Designing a minibinder against 2-methylcitrate dehydratase

How can one small protein suit a surface that mixes oily side chains with charges and exposed backbone? This site on 2-methylcitrate dehydratase, from an Acidimicrobiaceae bacterium, poses that problem. Covering nonpolar groups generally helps association, but polar groups that give up their water need new partners. Our binder has 94 residues and faces the site largely with its strands. All structures and binding effects described here are computed, not measured.

Target sequence: MNEAIPVQPREIVDLVYRVARVDGLDHGDADLVARWVACEEMAGRSRLDEAVHAPAGLLGAARTADRRGETDPSTADGYRHATQHGLPIAPAQFSALYHSSKMFLVAETTLDEVER

Starting binder: DRIYVLQITEKGNIKLDRFELDEDEQTIERDVSGVTAFRLSVGGTSVWIELDGDNADVTVFKDDARVDITGVTAERRDDGSWNIRVSLRRRHAD

Computed backbone of the complex, before any changes:
């Protein structure tokens, strides 16, 4: 349908991390979800829609994968191929991820500044 | 090697251009307005240019790429638009 764009695994980690922080996950949880989502994308299992809408809901699966040592994209099968050719991502899905990630600084500042 | 140029507006609208890298060395130039992100990818490398008022933040993602990004400039113009240049060099594997 729409032509996919090639996206690097590290781009996915960066964007999902930001999105998870906007959703309120702390650094460790956000980093874990982001790395796991990138691993899942390389395995052909896209979690990007879930990451955009409810990244906290991914923590359980990410923690299970972490206990198996399966949350490091750079050591996962297919990493070299993905860095050379990119992972095919729909442009609309990518834009949604980017825009969710952009709210990171604004949302965090607003919430922290006036909470009672 | 196919070059993808993605522009994302402040409202989330997308403009995607794609074309072939025709030379061993090539500079891609675009004038953009109302854009919050400019992304170029080719041959296992990508560059993000995030535009925020007076600032342009550049991040390069590359690992074992077939094409190098040899230069990135983003110049803000008086009218608030940006001139973006990305210089590329194909590695000799081609």
């Amino acid at each position: 349908m729409n032509e996919a764009i090639p996206v690097q695994p590290r781009e996915i980690v960066d964007l999902v991390y930001r999105v998870a922080r906007v959703d309120g996950l702390d650094h460790g949880d956000a980093d874990l979800v982001a790395r796991w989502v990138a691993c899942e994308e390389m395995a052909g299992r896209s979690r990007l829609d879930e990451a955009v809408h409810a990244p906290a809901g991914l923590l359980g699966a990410a923690r299970t994968a972490d206990r198996r040592g399966e949350t490091d994209p750079s050591t996962a099968d297919g990493y070299r191929h993905a860095t050379q050719h990119g992972l095919p991502i729909a442009p609309a899905q990518f834009s949604a991820l980017y825009h969710s990630s952009k709210m990171f600084l604004v949302a965090e500042t607003t919430l922290d500044e006036v909470e009672r | 090697d196919r070059i993808y140029v993605l522009q994302i507006t402040e409202k989330g609208n997308i403009k995607l251009d794609r074309f072939e890298l025709d030379e061993d060395e090539q500079t891609i130039e675009r004038d953009v307005s109302g854009v919050t992100a400019f992304r170029l990818s080719v041959g296992g490398t990508s560059v993000w240019i995030e535009l925020d008022g007076d600032n342009a933040d550049v991040t390069v993602f590359k690992d074992d790429a077939r094409v190098d990004i040899t230069g990135v400039t983003a110049e803000r113009r008086d009218d608030g638009s940006w001139n973006i240049r990305v210089s590329l060099r194909r590695r000799h594997a081609d």

Substitutions are always in the binder. Each mutant is made from, and compared with, the current lead, initially the starting design.

What does F61→N do to a ring that rests against the target's R10, E11 and D14? It is predicted to impair binding. Asparagine only grazes R10 and E11, suggesting that these charged residues offer carbon surface that a broad ring covers better.

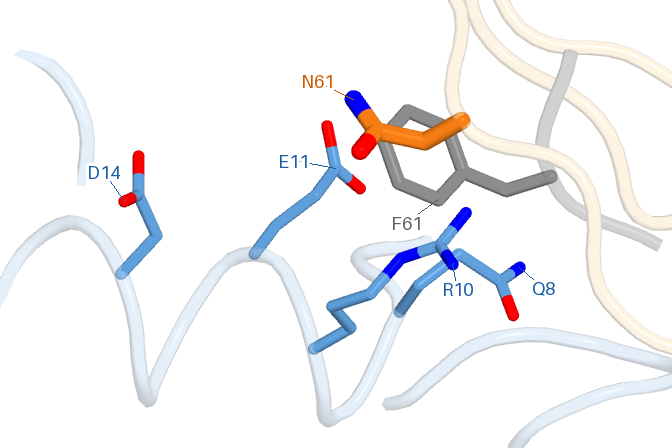
F61→N near target R10, E11 and D14, with the old side chain gray, the new one orange and target residues blue. Only one of the repeated predictions is pictured each time, with dashes for its possible hydrogen bonds; only those that persist from model to model count as bonds in the text.

How about R18→N, where the binder's arginine lies against target E3 and forms a salt bridge with it? The calculation disfavors it. Asparagine keeps no steady contact, probably lacking both the reach and the charge for this glutamate.

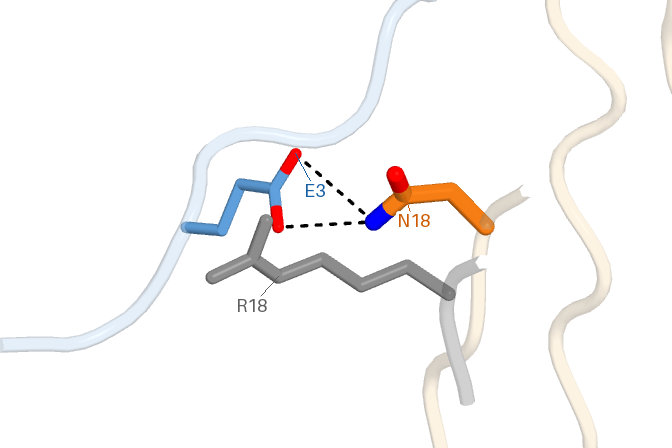
R18→N beside target E3.

Binder R39 hydrogen-bonds to the target's P6 backbone, pairs with E11 and touches F94. What follows from R39→A? Predicted binding is greatly diminished, and the binder has no reliable placement. A methyl group can supply neither polar link, so arginine likely anchors this region.

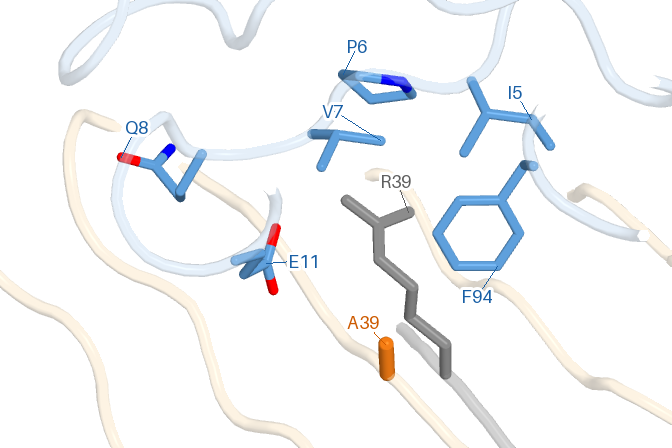
R39→A near target P6, E11 and F94.

Does I8→L matter, given that isoleucine nestles against target S95 and Y98? Predicted binding is essentially unchanged. Leucine meets the same residues, so this spot seems to accept either shape. The lead retains isoleucine.

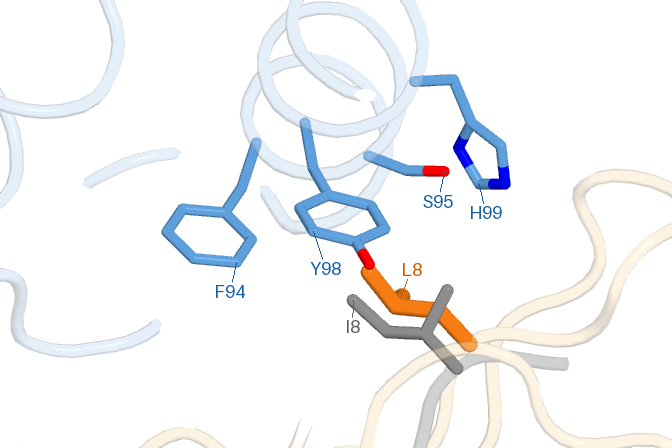
I8→L beside target S95 and Y98.

What of E10→A, at a binder loop residue that only brushes target H99? The calculation strongly disfavors it and finds no dependable arrangement for the complex. So faint a contact does not explain the result.

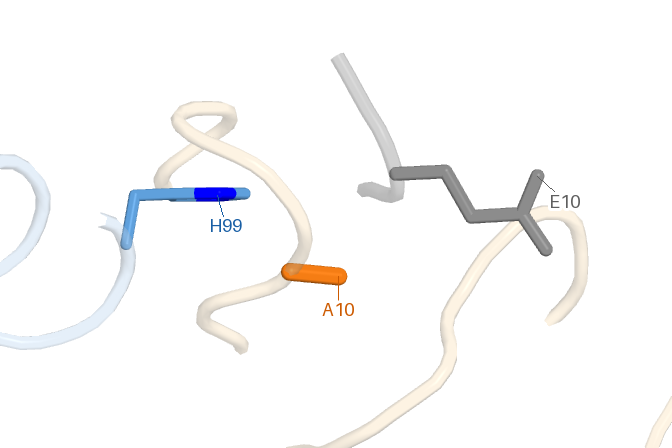
E10→A near target H99, with the mutant laid onto the earlier design's pose.

Binder L6 leans on target F94. How does L6→I fare? The calculation has no real preference, and leucine stays. Isoleucine touches both F94 and I5, while binder L16 loses I5 and two hydrogen bonds disappear elsewhere, perhaps an even trade.

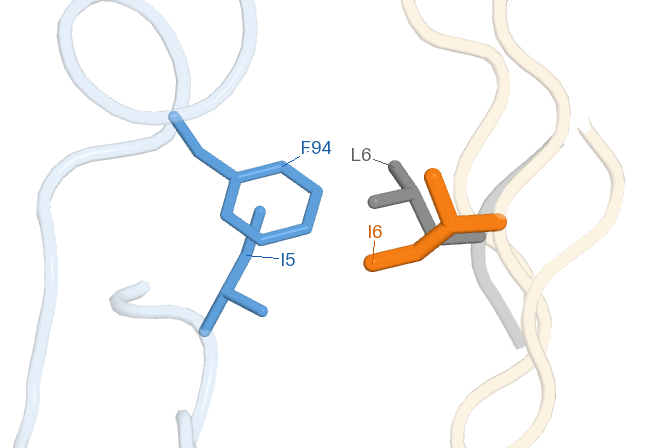
L6→I with target I5 and F94.

What happens with E50→A, where glutamate bridges to the target's R18 and lies against Y98? It is predicted to diminish binding. Alanine scarcely reaches Y98 and cannot pair with arginine. Either loss could be responsible, as could contacts lost elsewhere.

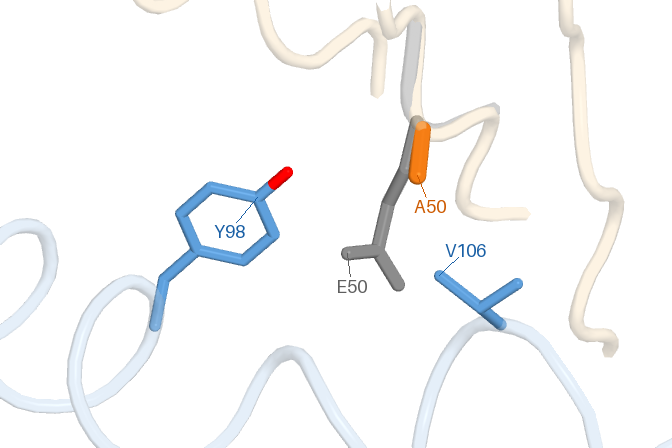
E50→A near target Y98 and V106, with the old binder laid onto the new pose.

Binder Y4 hydrogen-bonds to target E3 and covers I5 and P6. Where does Y4→H take us? It is predicted to improve binding, and this mutant becomes the current lead. Histidine touches only P6, but binder L6 and I14 now meet I5 in place of L16, and binder D63 gains a hydrogen bond to target Y79. The smaller ring may let its neighbors settle better, although other contacts are lost.

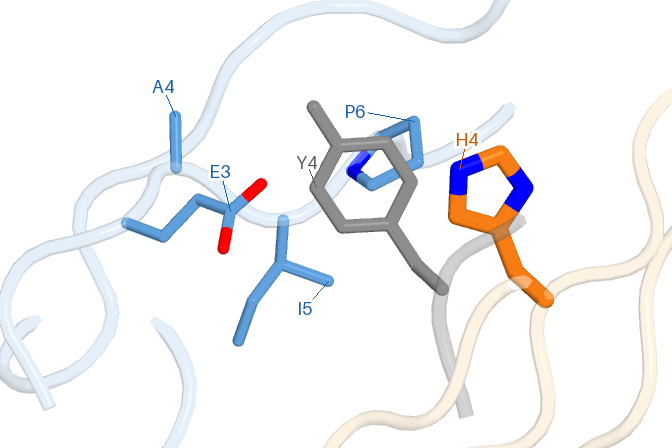
Y4→H beside target E3, I5 and P6.

What about R18→F + R39→L + A56→K + V60→I? The binder's R18 pairs with target E3, and R39 with E11 and the P6 backbone, while A56 and V60 make no lasting target contact. The combination is predicted to impair binding severely. F18 hardly touches E3, L39 rests on F94, and K56 and I60 remain out of contact. Binder W48 also leaves target F94 and Y98. Losing the arginines' polar links is a plausible cause, consistent with the single substitutions, but blame cannot be apportioned.

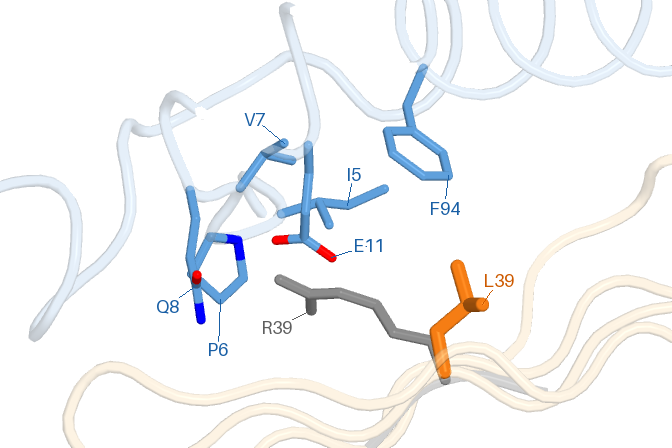
R39→L near target P6, E11 and F94.

Return to binder E50, paired with target R18 and resting on Y98. What does E50→Q do? It is disfavored by the calculation. Glutamine keeps the Y98 contact but loses the salt bridge. Since both alanine and this similarly sized amide fall short, the negative charge probably matters.

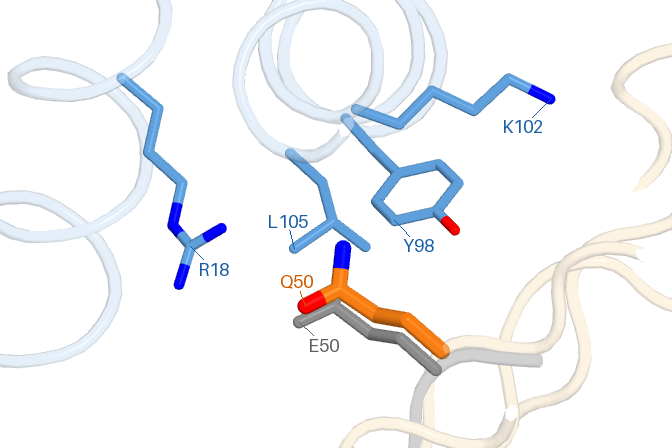
E50→Q with target R18 and Y98.

In the current lead, binder L16 just skims target A4. How does L16→Q turn out? It is predicted to boost binding and is carried forward. Glutamine hydrogen-bonds to the target's E3 backbone, while binder R18 gains a bond to the A4 backbone and E50 one to Y98. An amide seems better suited than a hydrocarbon to this exposed main chain.

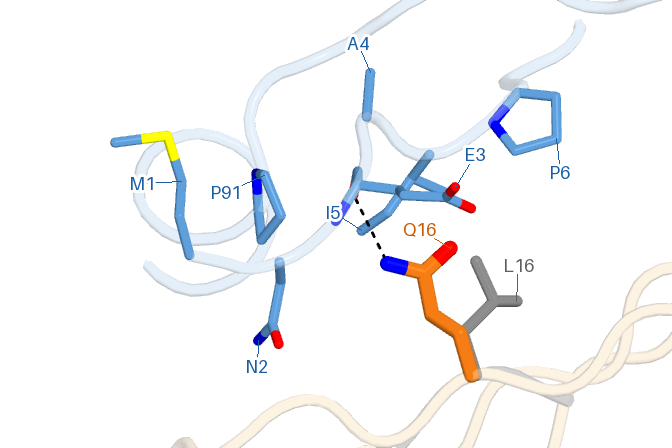
L16→Q near target E3 and A4.

Binder S46 hydrogen-bonds to target E11. What is the effect of S46→A? Predicted binding holds about level, so serine stays. Alanine sits against E11, which still has binder R39 and W48 as partners. These, or new bonds from binder T36 to target Y98, may make up for the hydroxyl.

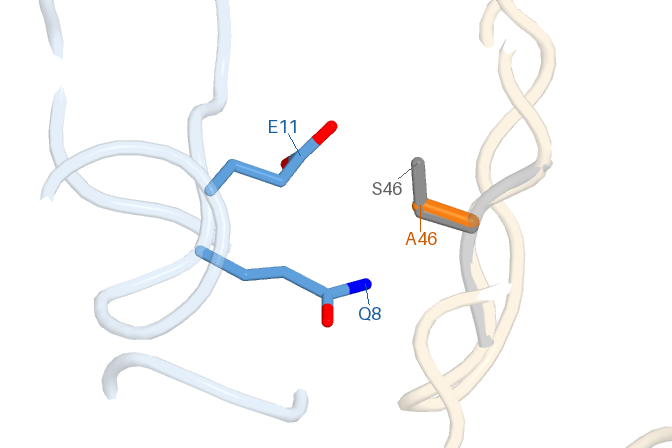
S46→A beside target Q8 and E11.

And D64→F, where aspartate touches and pairs with target R80 and bonds through its backbone to Q84? The calculation is indifferent, and the lead is unchanged. Phenylalanine keeps the backbone bond and spreads across target Y79, R80, T83 and Q84. Broader coverage may roughly repay the lost salt bridge.

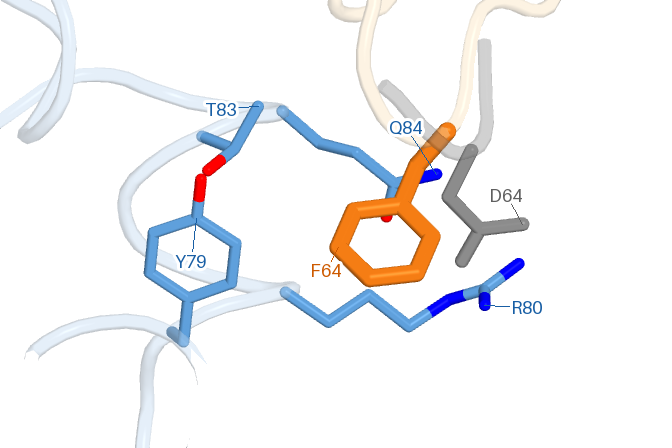
D64→F with target Y79, R80, T83 and Q84.

What comes of T36→V + S41→F + T45→V + D64→F? Binder T36 lies on target Y98, S41 has no steady contact, T45 bonds through its backbone to Q8, and D64 engages R80 and Q84. The set is favored by the calculation and becomes the current lead. F41 covers target P6, Q8, H85 and G86, and F64 again spans its helical patch. V36 only brushes Y98 and H99, and V45 brushes Q8, which now bonds to binder G44 and S46. The new surface under F41 is an attractive explanation, but that substitution is not isolated, and D64→F alone makes little difference.

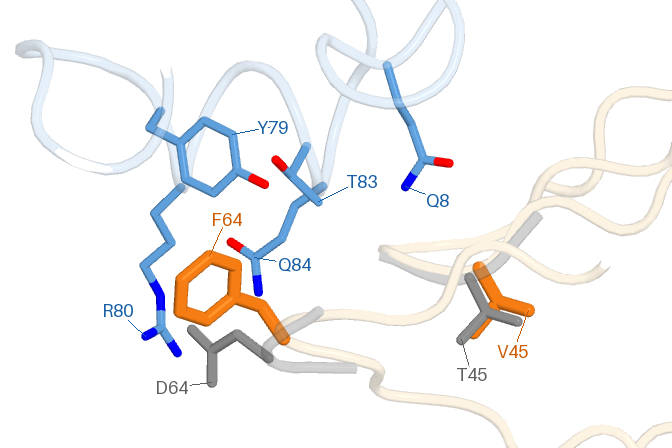
D64→F and T45→V near target Q8, Y79, R80, T83 and Q84.

How does Q16→L + S46→A + W48→Q + F64→L compare? Binder Q16 bonds to the target's E3 backbone, S46 to Q8 and E11, and W48 to E11 while lying on F94 and Y98. F64 covers Y79, R80, T83 and Q84. Predicted binding is sharply diminished, with no trustworthy pose from which to read new contacts. Losing tryptophan's combined polar and aromatic role may contribute, but so may undoing the favored glutamine or making the other two changes.

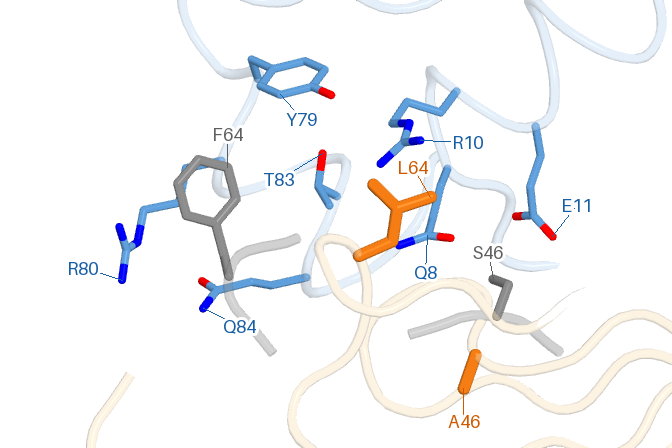
F64→L and S46→A near target Q8, E11, R80 and Q84, with the mutant laid onto the earlier design's pose.

What would you expect from H4→Y + F41→R + S46→A + F64→N? Binder H4 touches target P6, F41 covers P6, Q8, H85 and G86, S46 bonds to Q8 and E11, and F64 spans Y79, R80, T83 and Q84. Together they are predicted to impair binding, so the lead stands. Y4 still meets P6, and A46 touches E11 and bonds to Q8 through its backbone. R41 keeps P6 and H85 and bonds to the Q84 and H85 backbone, while N64 bonds to R80 and T83. These polar links may not repay the lost aromatic coverage, though reversing the favored histidine and losing Q16's bond to E3 could also matter.

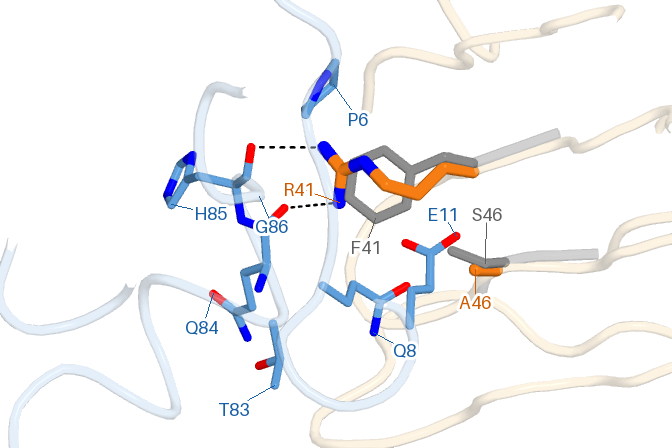
F41→R and S46→A near target P6, Q8, E11, Q84 and H85.

The best design overall therefore carries Y4→H + L16→Q + T36→V + S41→F + T45→V + D64→F. It is predicted to bind far better than the start, with a confidently modelled interface.

Final binder: DRIHVLQITEKGNIKQDRFELDEDEQTIERDVSGVVAFRLFVGGVSVWIELDGDNADVTVFKDFARVDITGVTAERRDDGSWNIRVSLRRRHAD

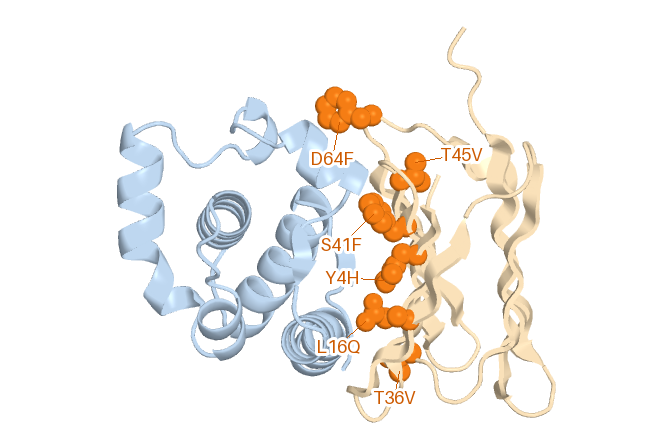
The final complex, with the target pale blue, the binder pale orange and side chains that differ from the start as orange spheres.

What, then, does this target want? The predictions favor matched charges: binder R39 for target E11 and the P6 backbone, binder R18 for target E3, and binder E50 for target R18. Along the target's N-terminal stretch, they prefer histidine to tyrosine at binder position 4 and glutamine to leucine at 16.

They also favor nonpolar coverage, including binder F61 over target R10, E11 and D14. Leucine or isoleucine serves at binder 6 and 8, facing target F94 and Y98. Binder W48 on those same rings, and F41 by target P6 and H85, look worth keeping, though their support comes only from combined substitutions. Binder 46 tolerates serine or alanine, and 64 aspartate or phenylalanine. The predictions argue against neutralizing the three matched charges, trading F61 for a small polar residue, or replacing binder E10 with alanine, however little it appears to touch.